A phenylalanine sits on one helix of the target, with aspartates and a leucine close by, so that greasy and acidic surfaces lie side by side. The target is a phage integrase SAM-like domain-containing protein from Anaerosalibacter massiliensis, or possibly one domain of it, and the binder was an antibody Fv.

Target sequence: MSKVSNINYDDLYFLYENDCKLRNISPITIKGYEFAHKKFKDFAGNNLKCEDITQDLISEYILHLKDNLKPQTVNSYIFKISPVIKYGEEINYKIKKYRDS

Starting design: VH: DVQLQESGPSLVKPSQTLSLTCSVTGDSITSNDWSWIRKFPGNRLEYMGYVDKGGDTSYNPSLKSRISITRDTSKNQYYLDLNSVTTEDTATYYCANDDLAYWGQGTLVTVSA VL: DIVLTQSPATLSVTPGNSVSLSCRASQSVHKQLHWYQQKSHESPRLLIKYAIILASGIPSRFRGRGRGTRFRLSINSVETEDFGMYFCQQDLSDPATFGGGTKLEIK

Computed backbone of the complex, before any changes:
Amino acid sequence: MSKVSNINYDDLYFLYENDCKLRNISPITIKGYEFAHKKFKDFAGNNLKCEDITQDLISEYILHLKDNLKPQTVNSYIFKISPVIKYGEEINYKIKKYRDS
Amino acid sequence: DVQLQESGPSLVKPSQTLSLTCSVTGDSITSNDWSWIRKFPGNRLEYMGYVDKGGDTSYNPSLKSRISITRDTSKNQYYLDLNSVTTEDTATYYCANDDLAYWGQGTLVTVSA
Amino acid sequence: DIVLTQSPATLSVTPGNSVSLSCRASQSVHKQLHWYQQKSHESPRLLIKYAIILASGIPSRFRGRGRGTRFRLSINSVETEDFGMYFCQQDLSDPATFGGGTKLEIK
């Protein structure tokens, strides 16, 4: 069995943001991703590995956000972290999708 | 701040087992994957293998019949055993964390009759 | 095994000038290419992770570029402490492998 590097979520976000800049995604859109990333990192911790992003963790994050935020704001934050995780699947192949729930 | 320190003999005879210890401070051994790397004379680096958070191992196929990586979570240490050494195993041996950001200082092991 | 070929083997430079080091992979490693510096009598030091991310504590004169099979490490305005060996390393495919290194030396 081969080990594939398990990228830190913060590093993965940096790579995703750089890719967005190369594709000329607007600075306003990138700022939105940056804010959503910061909110998720604040919840999950600074050393979150992508293999640790489980459906249970996402469910807890949703509940955490709902304590103080309206449903549309919660949905916006969740939708903005999904592309980062998908980008990691293209890079690392060890990052699991949380789609099986 | 994570620190790693290799320890073990600096001289091993051919056909014997090379055994090294890596002592880890500043992090729990069960929170990370831990690697062994060696550098041969002539500046060639070789990744030897790792033990993961769950205690499972993966080894470089070039070494798989001779290498064993184990750990002792109570001592916060992990170990390298390399069996049946030859003079070609003379190298500086390093322990490191999973993304190779933290390295020990390295220990030279000479295999000589 | 993925073979990483570094060039040149030795690079002589006068401090203050800029340099670029090359690493080529025998097959795509996507972004899973990392750069290390090793000075005499020291352990390797991580410089660049995932081709482009500057590691903690590394001066901004270091810059990584590339993806796939072709990668470069640039050092803008080389300083005397930059002389030593530079290695690329991939960890997309097991076993992880290192390049043969580039020696950066004073001209």

Every structure here was computed rather than measured, and every effect on binding was a call based on how a prediction model rated the interface. Binder residues carry HC or LC for the heavy or light chain, and unprefixed residues are the target's. Numbering runs sequentially along each chain.

At the start, LC Tyr50, LC Ile52 and LC Ile53 of CDR-L2 covered the patch around Ile7, Phe14 and Leu15, while LC Lys49 paired with Asp11. HC Tyr50 and LC Asp94 held Lys3 in the target's N-terminal loop, and HC Lys53 reached Glu51.

The thing to know about the first swap, HC tyrosine 50 to phenylalanine, was that it left the predicted interaction about the same. This CDR-H2 ring still lay against Lys3, but without its hydroxyl it lost the hydrogen bond to that residue's backbone. The bond apparently mattered little, and the starting design remained the current lead.

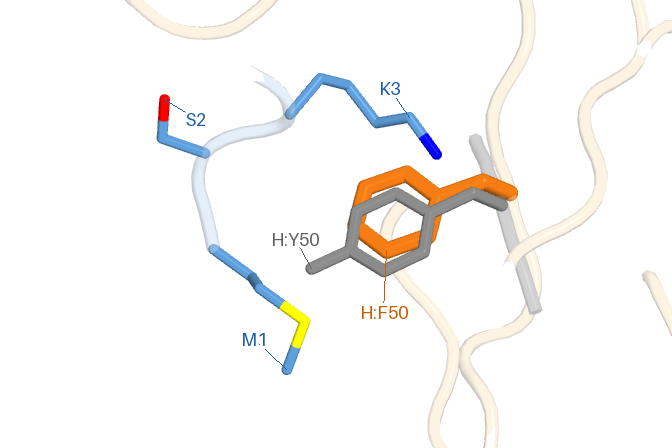
HC tyrosine 50 to phenylalanine beside Met1, Ser2 and Lys3, with the old side chain gray, the new one orange and target residues blue. In every panel, a dashed line is a polar contact in that particular model; only those that persist from model to model count as bonds in the text.

Next came LC tyrosine 50 to arginine with LC isoleucine 53 to tyrosine, and the predicted call was greatly reduced binding. LC Tyr50 had hydrogen-bonded to Ser5 and covered Ile7 and Leu15, while LC Ile53 had rested on Asp11, Phe14 and Leu15. The mutant could not be placed reliably. A charge facing hydrophobic side chains may have hurt, but neither swap could be blamed alone.

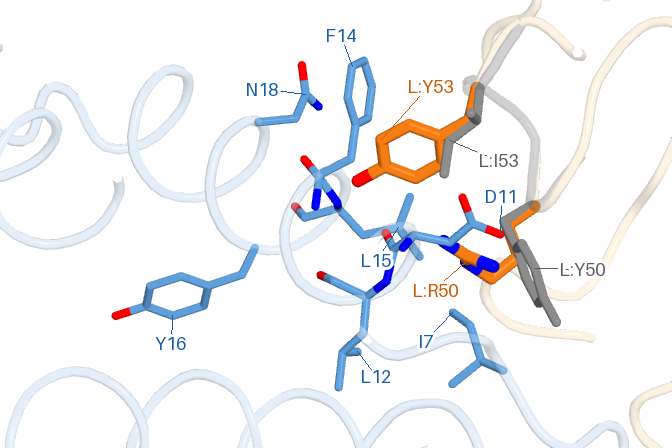
LC tyrosine 50 to arginine and LC isoleucine 53 to tyrosine, laid onto the earlier pose near Ile7, Asp11, Phe14 and Leu15.

Introduced into CDR-L3, LC leucine 92 to phenylalanine gave a modelled affinity that was essentially conserved. The leucine had only grazed Val4 and Ile91, and the ring only grazed Val4 and Asn92. The extra bulk seemed to find nothing to fill, and it was not kept.

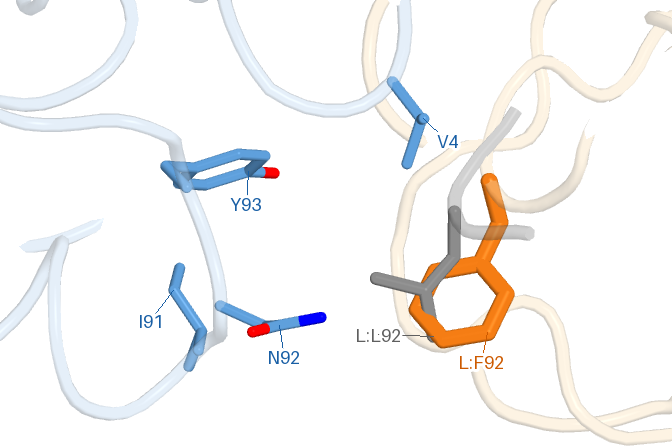
LC leucine 92 to phenylalanine near Val4, Ile91 and Asn92.

Following LC isoleucine 53 to arginine, the binder was predicted to bind more strongly. The isoleucine had offered only hydrocarbon to Asp11, Phe14 and Leu15. Arginine gave up Leu15 but stayed on Phe14, formed salt bridges with Asp10 and Asp11, and hydrogen-bonded to the Asp10 backbone. Its long stem and charged tip probably suited a spot where a ring adjoins acids. LC Asp91 also settled against Val4, and this mutant became the current lead.

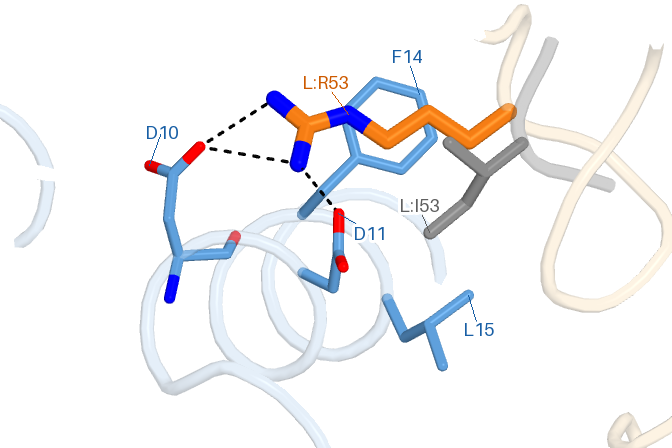
LC isoleucine 53 to arginine with Asp10, Asp11, Phe14 and Leu15.

HC lysine 53 to tyrosine together with LC arginine 53 to lysine made what was expected to be a far poorer binder than the current lead. HC Lys53 had been paired with Glu51 and Asp52, and LC Arg53 with Asp10 and Asp11. No trustworthy pose emerged, so I could only infer that disturbing both acidic patches at once was too costly.

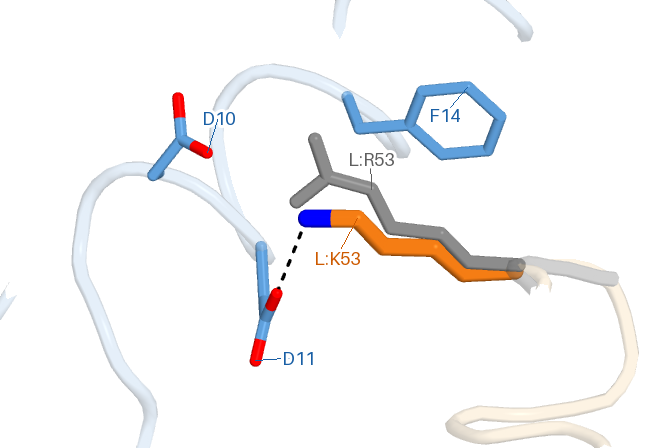
LC arginine 53 to lysine, one swap of the pair, near Asp10, Asp11 and Phe14.

The thing to know about LC tyrosine 50 to glycine with LC aspartate 91 to glycine was that it severely weakened the predicted interaction. The ring had covered Ile7, Asp11 and Leu15, and the aspartate had leaned on Val4. This mutant had no dependable placement. Glycines remove packing surface and loosen loops, and either effect, at either position, could have been responsible.

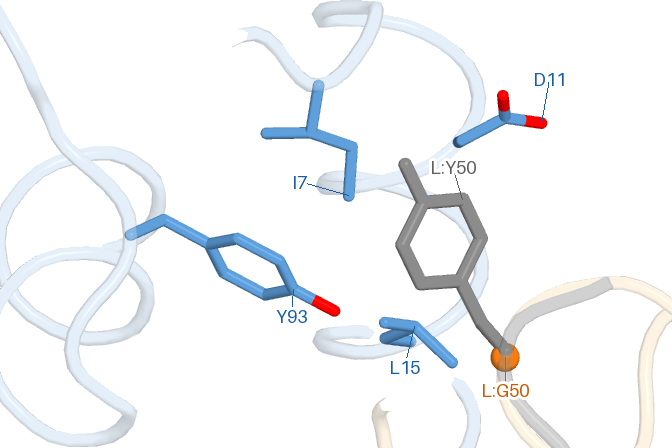
LC tyrosine 50 to glycine, laid onto the earlier pose near Ile7, Asp11, Leu15 and Tyr93.

For LC aspartate 91 to serine alone, the predicted call was enhanced binding. The pose shifted, and this CDR-L3 position moved from Val4 to Met1. A backbone hydrogen bond appeared between HC Asp98 and Ser2, and LC Leu92 came against Asn92. Trading a carboxylate for a neutral hydroxyl may have let the target's N-terminus seat better. The serine joined LC Arg53 in the current lead.

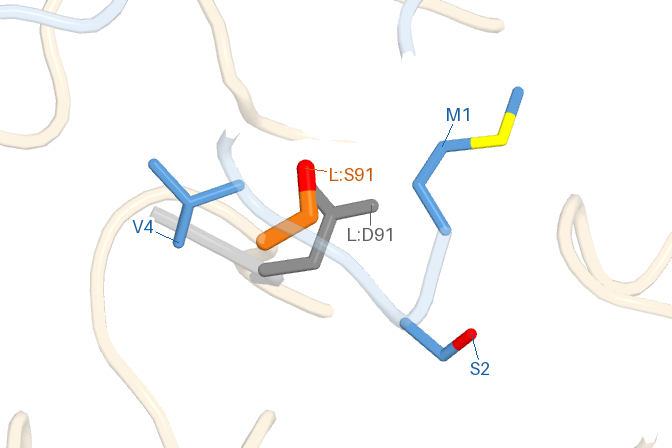
LC aspartate 91 to serine with Met1, Ser2 and Val4.

Introduced together, LC tyrosine 50 to methionine and LC serine 91 to valine gave a computed affinity that was badly compromised. Methionine kept the ring's contacts with Ile7 and Leu15 but lost Met1 and Asp11, and valine let go of Met1 without finding another steady partner. LC Asp94 gained Ser2, but HC Lys53 lost Glu51, HC Asp98 lost Ser2 and LC Leu92 lost Asn92. Hydrophobic character alone seemed insufficient for at least one of the swapped positions.

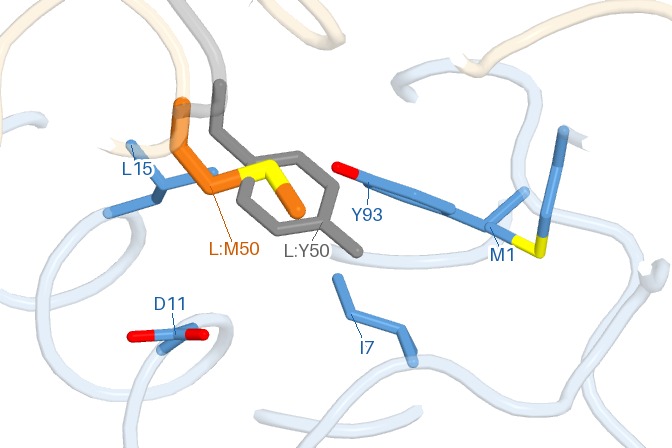
LC tyrosine 50 to methionine with Met1, Ile7, Asp11 and Leu15.

Following LC arginine 53 to lysine, this time by itself, the binder was expected to bind more weakly. Lysine kept Phe14 and the salt bridge with Asp11 but lost Asp10, and LC Leu92 came off Asn92. Positive charge was evidently not enough, and arginine's broad guanidinium probably spanned the neighbouring aspartates better than an amine could. The arginine stayed.

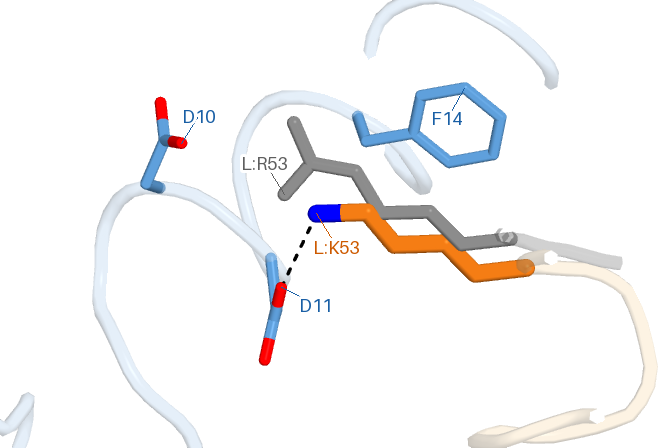
LC arginine 53 to lysine beside Asp10, Asp11 and Phe14.

HC aspartate 52 to serine with LC alanine 96 to glycine was predicted to be on par with the current lead. The CDR-H2 aspartate had formed a salt bridge with Lys3, and the CDR-L3 alanine had brushed Met1 and Ser2. Neither replacement touched the target consistently, and HC Asp98 lost its bond to Ser2. Those contacts looked dispensable, but the pair was not adopted.

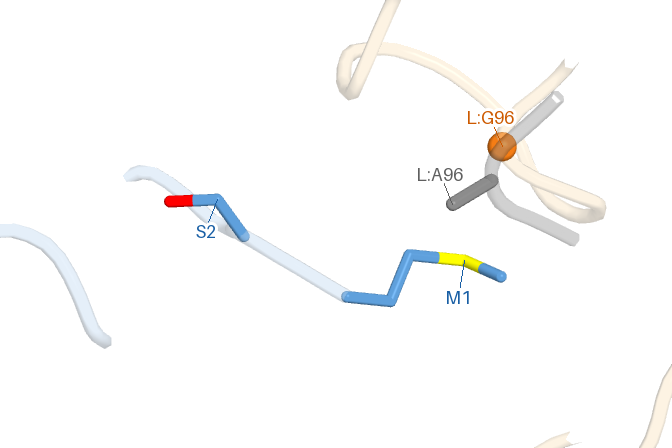
LC alanine 96 to glycine near Met1 and Ser2.

The thing to know about LC lysine 31 to glutamine was that it made little difference to the modelled interaction. The CDR-L1 lysine had no stable partner, whereas glutamine's amide hydrogen-bonded to Tyr87. Meanwhile LC Leu92 slipped off Asn92. The changes may have cancelled, or both may have been minor, and the current lead kept its lysine.

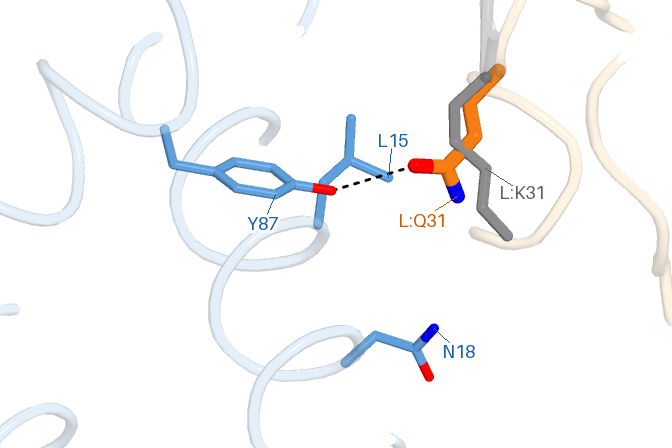
LC lysine 31 to glutamine with Leu15, Asn18 and Tyr87.

With LC serine 91 to threonine, the predicted call was no real change in binding. Serine had sat against Met1, while threonine only skimmed Ser2 and Val4, and HC Lys53 lost its salt bridge with Glu51. Either small hydroxyl side chain seemed acceptable, which suggested that shedding the aspartate had mattered more than touching Met1. Serine was retained.

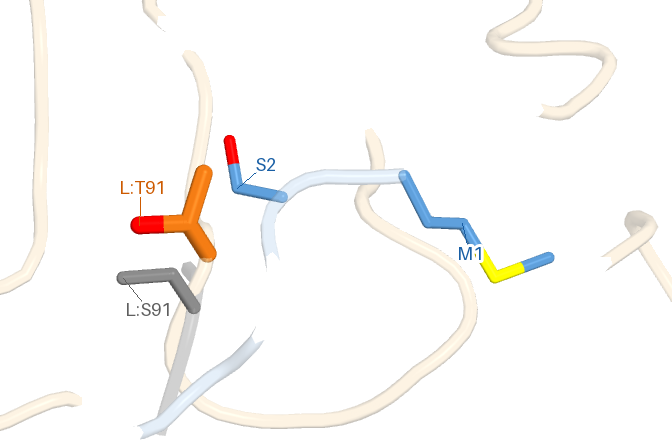
LC serine 91 to threonine near Met1 and Ser2.

Introduced into CDR-L1, LC histidine 30 to asparagine and LC glutamine 32 to asparagine gave an improved predicted affinity. Both old residues had made only glancing contact around Ile91. Now LC Asn30 rested on Ile91, and LC Asn32 hydrogen-bonded to its backbone. The short amides probably fitted this stretch of helix more closely, although the credit could not be divided. Both were carried into the current lead.

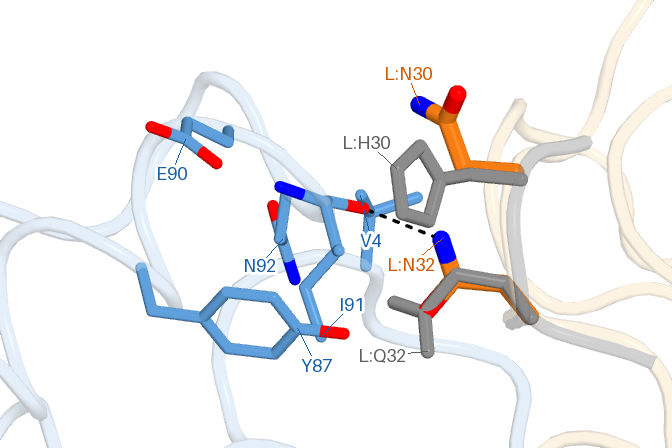
LC histidine 30 to asparagine and LC glutamine 32 to asparagine near Val4, Glu90, Ile91 and Asn92.

Following LC tyrosine 50 to tryptophan, the binder was predicted to bind about as strongly as before. The indole kept Ile7, Asp11 and Leu15, reached Met1 and Tyr93, and hydrogen-bonded to Asp11. The contacts did not explain why this brought no gain. Tyrosine stayed, though another large aromatic was clearly tolerated.

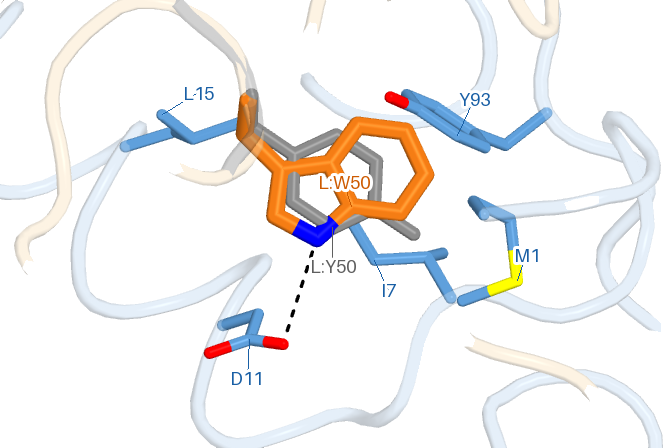
LC tyrosine 50 to tryptophan with Met1, Ile7, Asp11, Leu15 and Tyr93.

LC arginine 53 to isoleucine, a reversion, made what was expected to be a poorer binder than the current lead. Isoleucine lay on Asp11, Phe14 and Leu15 again, but the salt bridges and the bond to the Asp10 backbone were gone. The pose shifted, and LC Lys49 and LC Tyr50 no longer pressed against Asp11. The arginine, which was kept, thus appeared to help position its neighbours too.

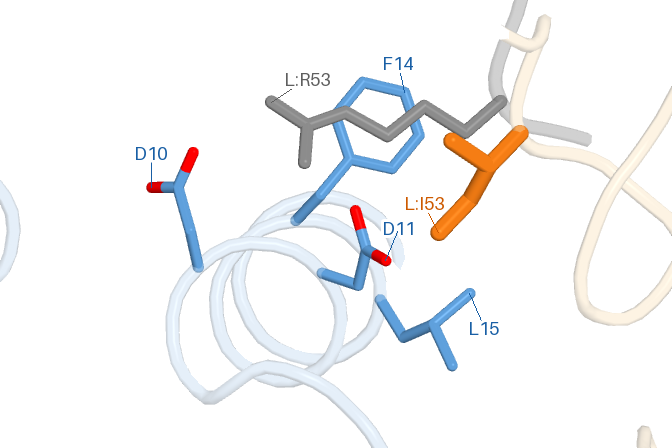
LC arginine 53 to isoleucine with Asp10, Asp11, Phe14 and Leu15.

The thing to know about HC aspartate 99 to serine was that it left the computed interaction much as it was. In CDR-H3, the aspartate had just reached Met1, and serine sat more firmly against it. Closer contact with Met1 again seemed to be worth little by itself, and the swap was not taken forward.

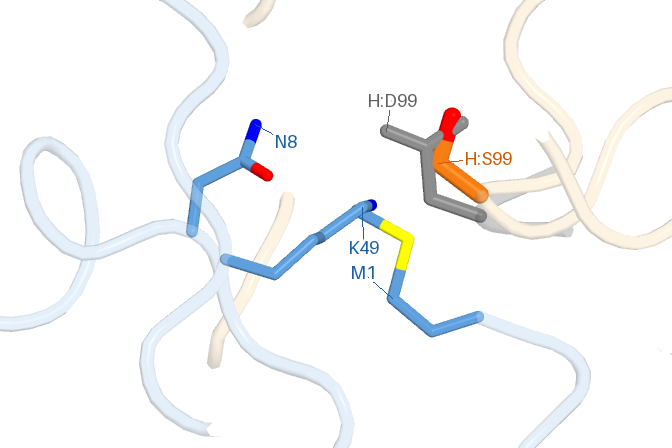
HC aspartate 99 to serine near Met1, Asn8 and Lys49.

The best design overall carried LC Asn30, LC Asn32, LC Arg53 and LC Ser91, with the heavy chain unchanged. It was predicted to bind far better than the start, with moderate confidence in the modelled interface.

Final design: VH: DVQLQESGPSLVKPSQTLSLTCSVTGDSITSNDWSWIRKFPGNRLEYMGYVDKGGDTSYNPSLKSRISITRDTSKNQYYLDLNSVTTEDTATYYCANDDLAYWGQGTLVTVSA VL: DIVLTQSPATLSVTPGNSVSLSCRASQSVNKNLHWYQQKSHESPRLLIKYAIRLASGIPSRFRGRGRGTRFRLSINSVETEDFGMYFCQQSLSDPATFGGGTKLEIK

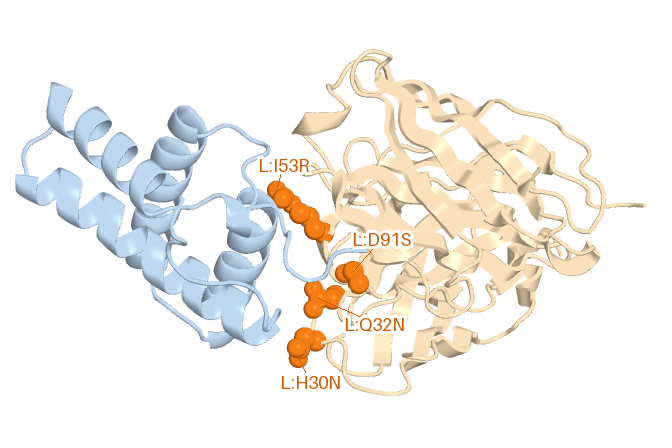
The final complex, with the target pale blue, the binder pale orange and the side chains that differ from the start as orange spheres.

Taken together, the predictions favored a binder anchored by CDR-L2 on the helix bearing Phe14. The clearest preference was arginine at LC 53, lying on that ring while pairing with Asp10 and Asp11. Beside it, tyrosine or tryptophan served at LC 50 over Ile7 and Leu15. The predictions also favored serine or threonine at LC 91 near the target's N-terminus, and the asparagine pair at LC 30 and LC 32 against Ile91. LC Lys49 and LC Ile52 contacted the Phe14 helix but were never varied.

The predictions argued against lysine or isoleucine at LC 53 and aspartate at LC 91. Losing the aromatic ring at LC 50, or the HC Lys53 charge facing Glu51 and Asp52, also looked risky, though those changes came only in double mutants. Extra contacts around Met1 or Tyr87 brought no predicted gain on their own.